# Antibody variants against coiled-coil-helix-coiled-coil-helix domain-containing protein 7

The target was coiled-coil-helix-coiled-coil-helix domain-containing protein 7 from Sauria: MTLHRGVIFKVPPQTNIFMPRKLQRLRDHDINPCLVEADASSKCMDKNNYNRDACTLYFLKYKSCKKFWNGIVMQRRKDGIKPDMPTAEEREKILASIGRIPY

The starting antibody Fv had a heavy chain (HC) and a light chain (LC), each numbered sequentially: VH: QVQLVQSGAEVKKPGASVKVSCKGSGYNFGRSATHWVRQAPGQRLEWIGEILPNPRLIKYNQKFKGRVTLTVDISASTAYMELSSLRSEDTAVYYCARLKSLYTTAPEIWGQGTLVTVSS VL: DVVMTQSPLSLPVTPGEPASISCRSSQSLLDISGNNYLNWYLQKPGQSPQLLIYGASNRASGVPDRFSGSGSGTDFTLKISRVEAEDVGVYYCMQLYGDPITFGQGTKVEIK

Co-folded model of the target and the binder:
Amino acid sequence: MTLHRGVIFKVPPQTNIFMPRKLQRLRDHDINPCLVEADASSKCMDKNNYNRDACTLYFLKYKSCKKFWNGIVMQRRKDGIKPDMPTAEEREKILASIGRIPY
Amino acid sequence: QVQLVQSGAEVKKPGASVKVSCKGSGYNFGRSATHWVRQAPGQRLEWIGEILPNPRLIKYNQKFKGRVTLTVDISASTAYMELSSLRSEDTAVYYCARLKSLYTTAPEIWGQGTLVTVSS
Amino acid sequence: DVVMTQSPLSLPVTPGEPASISCRSSQSLLDISGNNYLNWYLQKPGQSPQLLIYGASNRASGVPDRFSGSGSGTDFTLKISRVEAEDVGVYYCMQLYGDPITFGQGTKVEIK
């Protein structure tokens, strides 16, 4: 069990009229594998009075995260594996197989 | 029983290449990354790279980029590290390992090490 | 590269006494979820490295409880509450948060 569970999931209200809050969070997490990194970038900007230079490392982390998972999606499409974007559970298994955060 | 068993010691001349094998047993080799680490005499451990067979992912320490090639033979449960254009400073014990982090439940395991000696 | 700096580099000890080893990283190893990607190893003479602590503070299976890890971010400590003769060797910290994975210089622990 990992302790890196993302804290903030943005759930689009227009897509989830009847969905339980837990399912909405899961679906949002399944859409954006880098939500935690994006939220960290936003928090850095808020904390640093929107000084982008103070938050460069967070932006780079987010960019690296996107690049990594897009690479996985492209490999899965080539191999005919569905879904193209691994589920949150499968992404945790991939990171566990690597043994570290690769971004 | 989970183990990593490496090929035997090698003596090479400068400019040659060496290929070290690492056979894993007792676990799902295709779903675990194999790391390569070396240690020159009296020096710190130095990470060379990692390879995950499935999904296929390879990362190299940029220090070795262009000289190191990591491969796997899944059917033989064996990882390989090839280092080319050898120099005397490449004399080291080379290890393969499955590293543990907060993301893994399986125990960490290291191969026994392979001494590569590069001498004129 | 993330630079890992250990202190001291040599640590002679009397059996039964405590020992403490410091490891500092050139950048934070703490992720947004509060996890630290820092491992401690013991390399006994003539042997492969042996994992002691992972995630800064988690003792690996089979490691005696006299070994403990603490710290967060950039400052980490390994403590041995009562050093035993079999604890001699070189201790390394390793970070696995940044690329490349990097190790400290090592701290040689020996019986004086």

All structures and binding effects were computed rather than measured, and may be mistaken.

## The light-chain rim

The first design made the replacement LC N35→Y in CDR-L1, where the asparagine only grazed target H4. It ranked higher than the starting antibody and became the reference, the design on which further replacements were made and judged. The tyrosine formed no lasting target contact, but the pose shifted and LC Y37 came against target R100. The benefit was therefore probably indirect, arising from how the loop was seated.

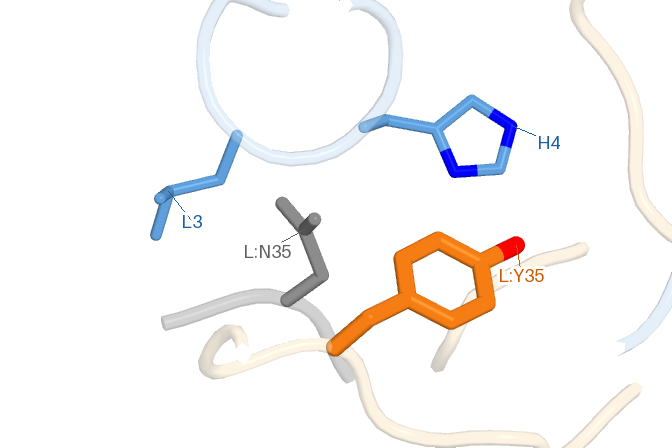
LC N35→Y near target L3 and H4, with the old side chain in gray, the new one in orange and target residues in blue. These views use one predicted model apiece and draw its polar contacts as dashes; the discussion ignores those that don't recur across predictions.

## Heavy-chain loops at the target helices

The next design combined HC P55→I in CDR-H2 with HC Y103→R in CDR-H3. The proline rested against target I72 and I94, while the tyrosine had no stable contact in the reference. The pair was predicted to be harmless but no improvement, so the reference stood. Isoleucine kept the proline's partners and added target I98, whereas arginine found no steady partner. Hydrogen bonds from the backbones of HC R31 and HC R56 to target S97 and Q75 were lost, perhaps offsetting the added hydrophobic contact.

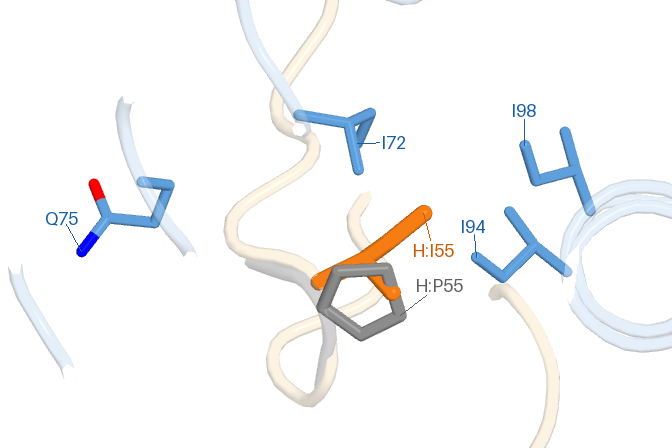
HC P55→I beside target I72, Q75, I94 and I98.

HC L99→T altered a CDR-H3 leucine that lay against target G99. This design ranked far lower, and no reliable binding arrangement emerged. Threonine is shorter, more polar and branched close to the backbone, so it may have failed to fill the space that supported this loop.

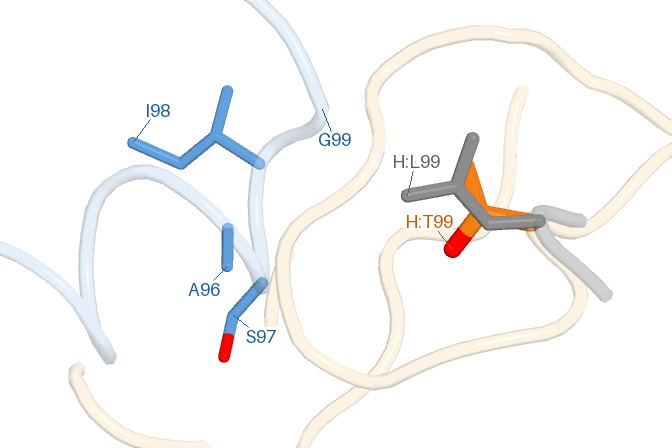
HC L99→T laid onto the reference pose, with target A96, S97, I98 and G99.

HC P55→L was then paired with LC Y97→L in CDR-L3, changing both the proline at target I72 and I94 and a tyrosine that leaned on target K61. The predicted effect was strongly negative. The complex was too uncertain for its contacts to be read, and either replacement, or both, could have been responsible.

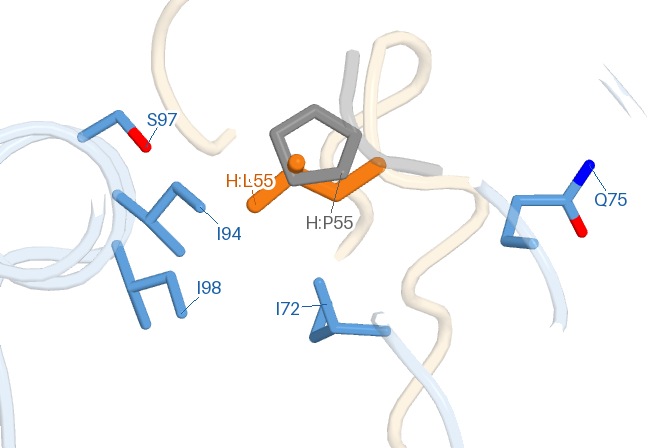
HC P55→L among target I72, Q75, I94, S97 and I98.

HC P55→G, made alone, removed the side chain that met target I72 and I94. The design was predicted to bind much more weakly and could not be placed with confidence. Glycine offers little hydrophobic surface and frees a backbone that proline restrains. Since isoleucine had been tolerated in a paired design, the position probably needed a suitably shaped nonpolar side chain more than the ring itself.

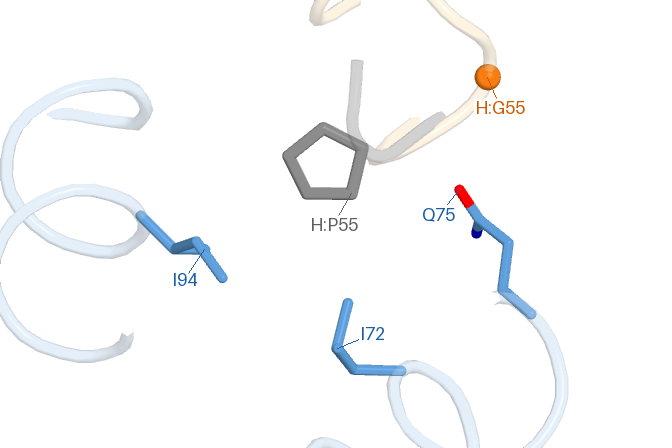
HC P55→G superimposed on the reference pose, near target I72, Q75 and I94.

## Around the target loop at G99, R100 and I101

In CDR-L1, LC Y37→H exchanged the ring that contacted target R100 and I101. The replacement was predicted to be very harmful, leaving no dependable pose. The smaller, more polar histidine ring may have covered too little of the isoleucine and of the arginine's long side chain.

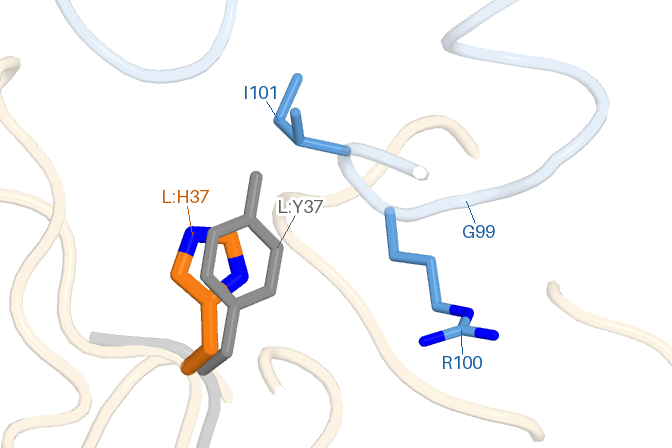
LC Y37→H overlaid on the reference pose, with target G99, R100 and I101.

LC Y37→W placed a different ring at the same site, where tyrosine met target R100 and I101. This design was predicted to bind more tightly and became the reference. Tryptophan retained both partners as the pose shifted. HC W47 and HC E50 now pressed against target R100, and HC H35 formed a hydrogen bond to the backbone of target I98, although CDR-H2 gave up interactions with target I72, Q75 and P102. Taken with the histidine result, this suggested that a broad aromatic surface helped seat the target loop between the chains.

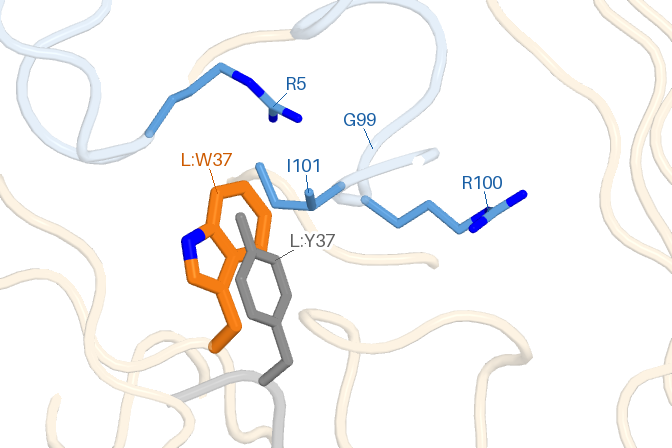
LC Y37→W with target R5, G99, R100 and I101.

HC L99→M revisited the leucine adjoining target G99. The design ranked lower and was set aside. Methionine preserved the local contact, but LC L96 lost its backbone hydrogen bond with target I101, LC Y97 parted from the same residue, and LC Q27 left target L57. Hydrophobicity alone thus seemed insufficient, and leucine's shape may have helped align the chains on the target.

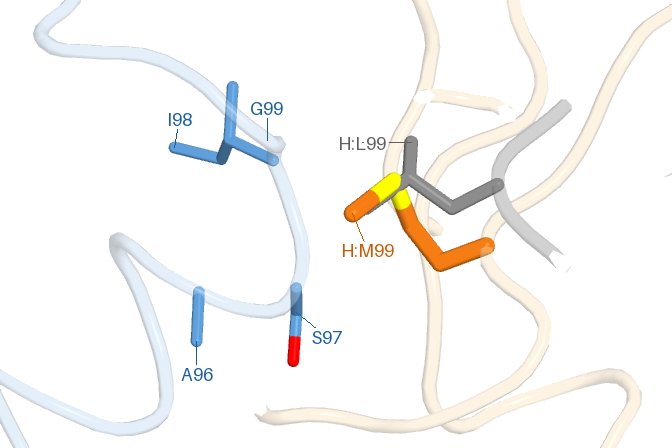
HC L99→M next to target A96, S97, I98 and G99.

HC E50→I replaced a CDR-H2 glutamate that lay along target R100 and formed a salt bridge with it. Predicted binding was far weaker, with no trustworthy model of the complex. Isoleucine cannot pair with a positive charge, so the enclosed arginine was probably left less well compensated.

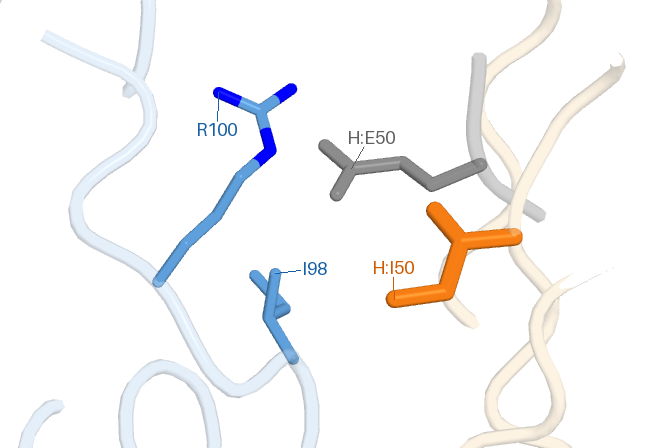
HC E50→I beside target I98 and R100.

## CDR-L1 and CDR-H1 on the flanks

LC I32→G removed a CDR-L1 side chain that sat against V36 in a target helix. The predicted effect was positive, and the design became the reference. Glycine only brushed the valine, but HC P55 regained target I72, the HC R56 backbone recovered its hydrogen bond to target Q75, and HC L102 reached target S97. Isoleucine's branching near the backbone may have constrained CDR-L1 in a way that kept the heavy chain from settling.

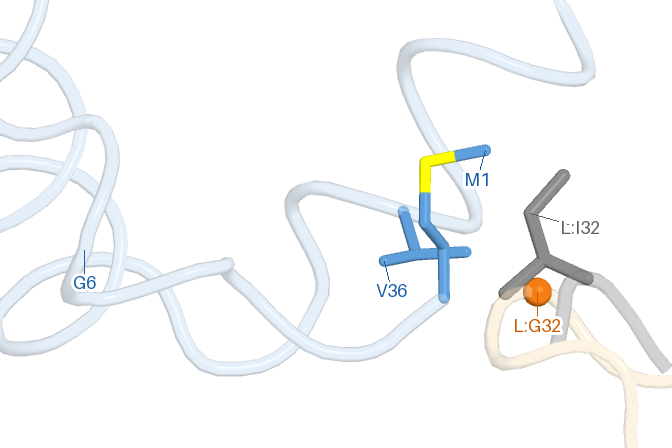
LC I32→G with target M1, G6 and V36.

In CDR-H1, HC S32→Y enlarged a serine that had only marginal contact with target S97. The replacement was predicted to be harmful, and the reference was retained. Tyrosine engaged that residue no more closely, while HC L102 lost its hold on it. The ring may have disturbed neighbouring CDR-H3 without contributing useful contact of its own.

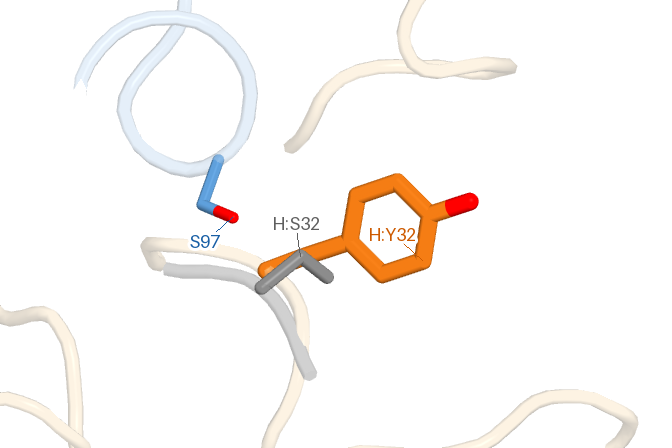
HC S32→Y beside target S97.

LC G32→A and LC G34→Y were introduced together, at a glycine that skimmed target V36 and another with no persistent target contact. The design ranked lower than the reference. Alanine lightly touched target V36 and A40, and tyrosine gained no stable partner. Elsewhere, HC H35 lost its hydrogen bond to target I98, and HC W47 and HC E50 no longer fitted closely around target R100. This loosening plausibly explained the result, though it could not be assigned to either replacement.

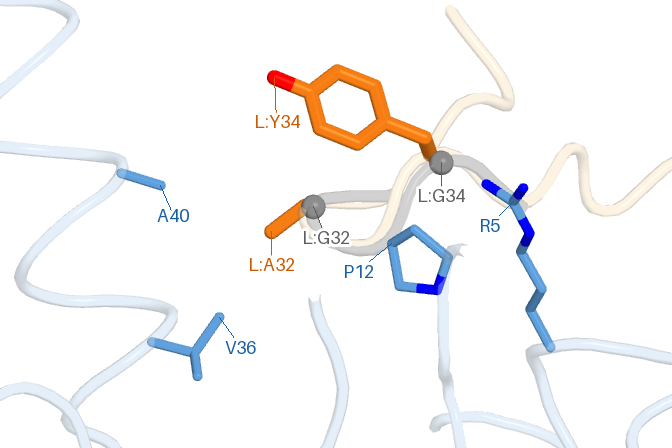
LC G32→A and LC G34→Y, with the earlier binder laid onto the new pose, near target R5, P12, V36 and A40.

HC A33→L lengthened a CDR-H1 alanine that nestled against target I98 and shared a backbone hydrogen bond with target S97. It ranked far lower and yielded no convincing pose. With the two backbones so close, there was probably no room for leucine.

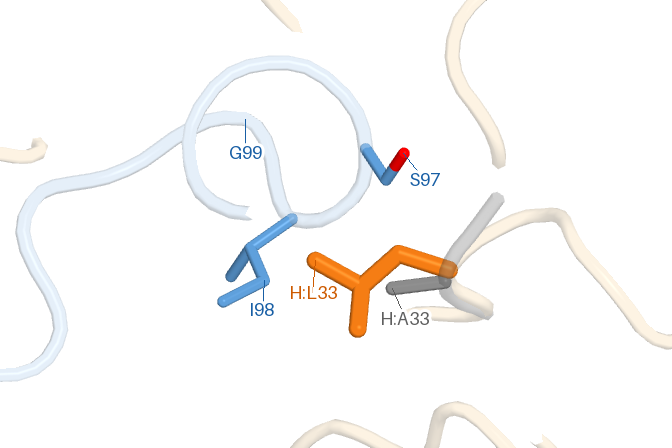
HC A33→L placed on the reference pose, with target S97, I98 and G99.

LC G32→Y put an aromatic ring where glycine had faintly contacted target V36. Predicted binding was about unchanged, and the glycine was kept. Tyrosine spread across target V36, E37, A40 and Y58, but the hydrogen bond from HC R56 to target Q75 disappeared, as did the contact of LC Q27 with target L57. The position could evidently accommodate bulk, with local gains apparently balanced by losses elsewhere.

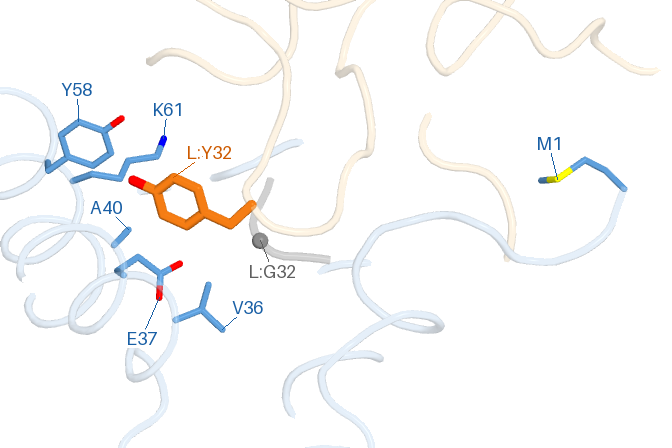
LC G32→Y among target M1, V36, E37, A40, Y58 and K61.

## The heavy chain along target A96 to G99

Another design joined HC S32→Y with HC P107→T in CDR-H3. The serine and proline had made only glancing contact with target S97 and G99, respectively. The combination was predicted to be helpful and became the reference. Tyrosine still only grazed target S97, and threonine had no consistent partner. HC S101 gained contact with target A96, while HC L99 and HC L102 eased away from target G99 and S97. Because the tyrosine alone had ranked lower, the gain appeared to depend on HC P107→T, perhaps through a less constrained CDR-H3. Whether threonine would have helped without the tyrosine was not examined.

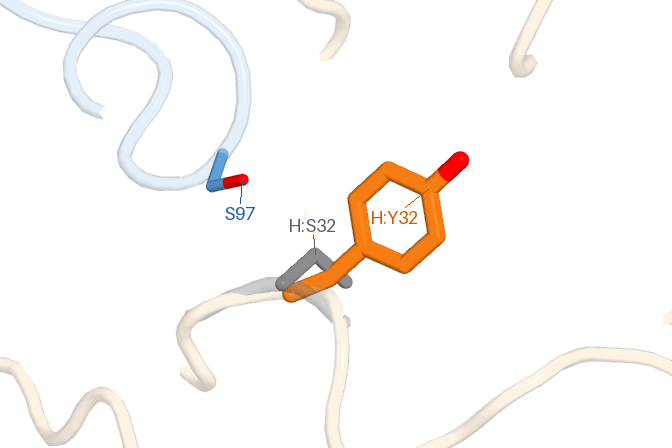
HC S32→Y in the paired design, next to target S97.

HC L99→D introduced a charge where leucine now only lightly touched target I98 and G99. The predicted effect was strongly negative, and the antibody's placement became uncertain. Such light contacts did not explain so large an effect. As the threonine and methionine designs had also suggested, leucine probably had a structural role, in a site where burying a carboxylate would be costly.

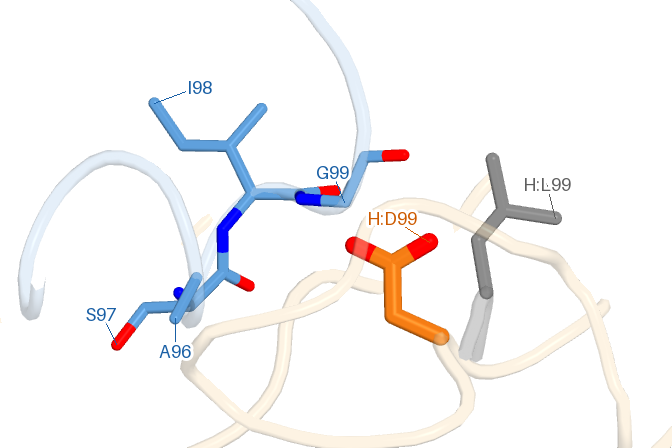
HC L99→D mapped onto the reference pose, with target A96, S97, I98 and G99.

## The interface as a whole

The best design overall carried HC S32→Y, HC P107→T, LC I32→G, LC N35→Y and LC Y37→W. It ranked far higher than the starting antibody, and its interface was predicted with confidence.

Its sequence was: VH: QVQLVQSGAEVKKPGASVKVSCKGSGYNFGRYATHWVRQAPGQRLEWIGEILPNPRLIKYNQKFKGRVTLTVDISASTAYMELSSLRSEDTAVYYCARLKSLYTTATEIWGQGTLVTVSS VL: DVVMTQSPLSLPVTPGEPASISCRSSQSLLDGSGYNWLNWYLQKPGQSPQLLIYGASNRASGVPDRFSGSGSGTDFTLKISRVEAEDVGVYYCMQLYGDPITFGQGTKVEIK

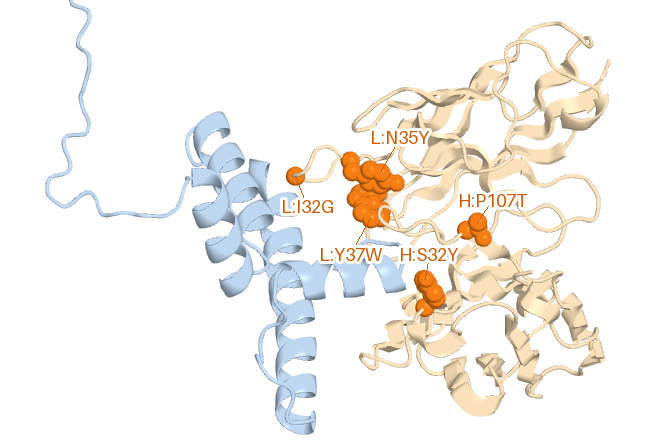
The whole final complex, with the target in pale blue, the binder in pale orange and side chains that differ from the start as orange spheres.

The predictions favored a binder that surrounded target R100 with acidic and aromatic groups. HC E50 and LC D99 supplied salt bridges, while HC H35, HC W47 and LC W37, together with the aliphatic LC L96 and LC I101, lined the site. Tryptophan was the best ring tried at LC position 37. Hydrogen bonds from HC S101, HC A33, HC H35 and LC L96 held the target backbone at A96, S97, I98 and I101, respectively. Nonpolar HC P55 and HC L57 covered the helical patch formed by target F68, I72, I94 and I98, and LC Y97 met target K61 and I101.

Around these contacts, the predictions preferred a small residue at HC position 33, leucine at HC position 99, tyrosine at LC position 35, and glycine or tyrosine over isoleucine at LC position 32. Tyrosine at HC position 32 was favored only alongside HC T107. They argued against removing the charge of HC E50, shrinking the ring at LC position 37, placing glycine at HC position 55, crowding HC position 33 or making HC position 99 polar. Added local contact brought no predicted advantage when hydrogen bonds elsewhere in the interface were lost with it.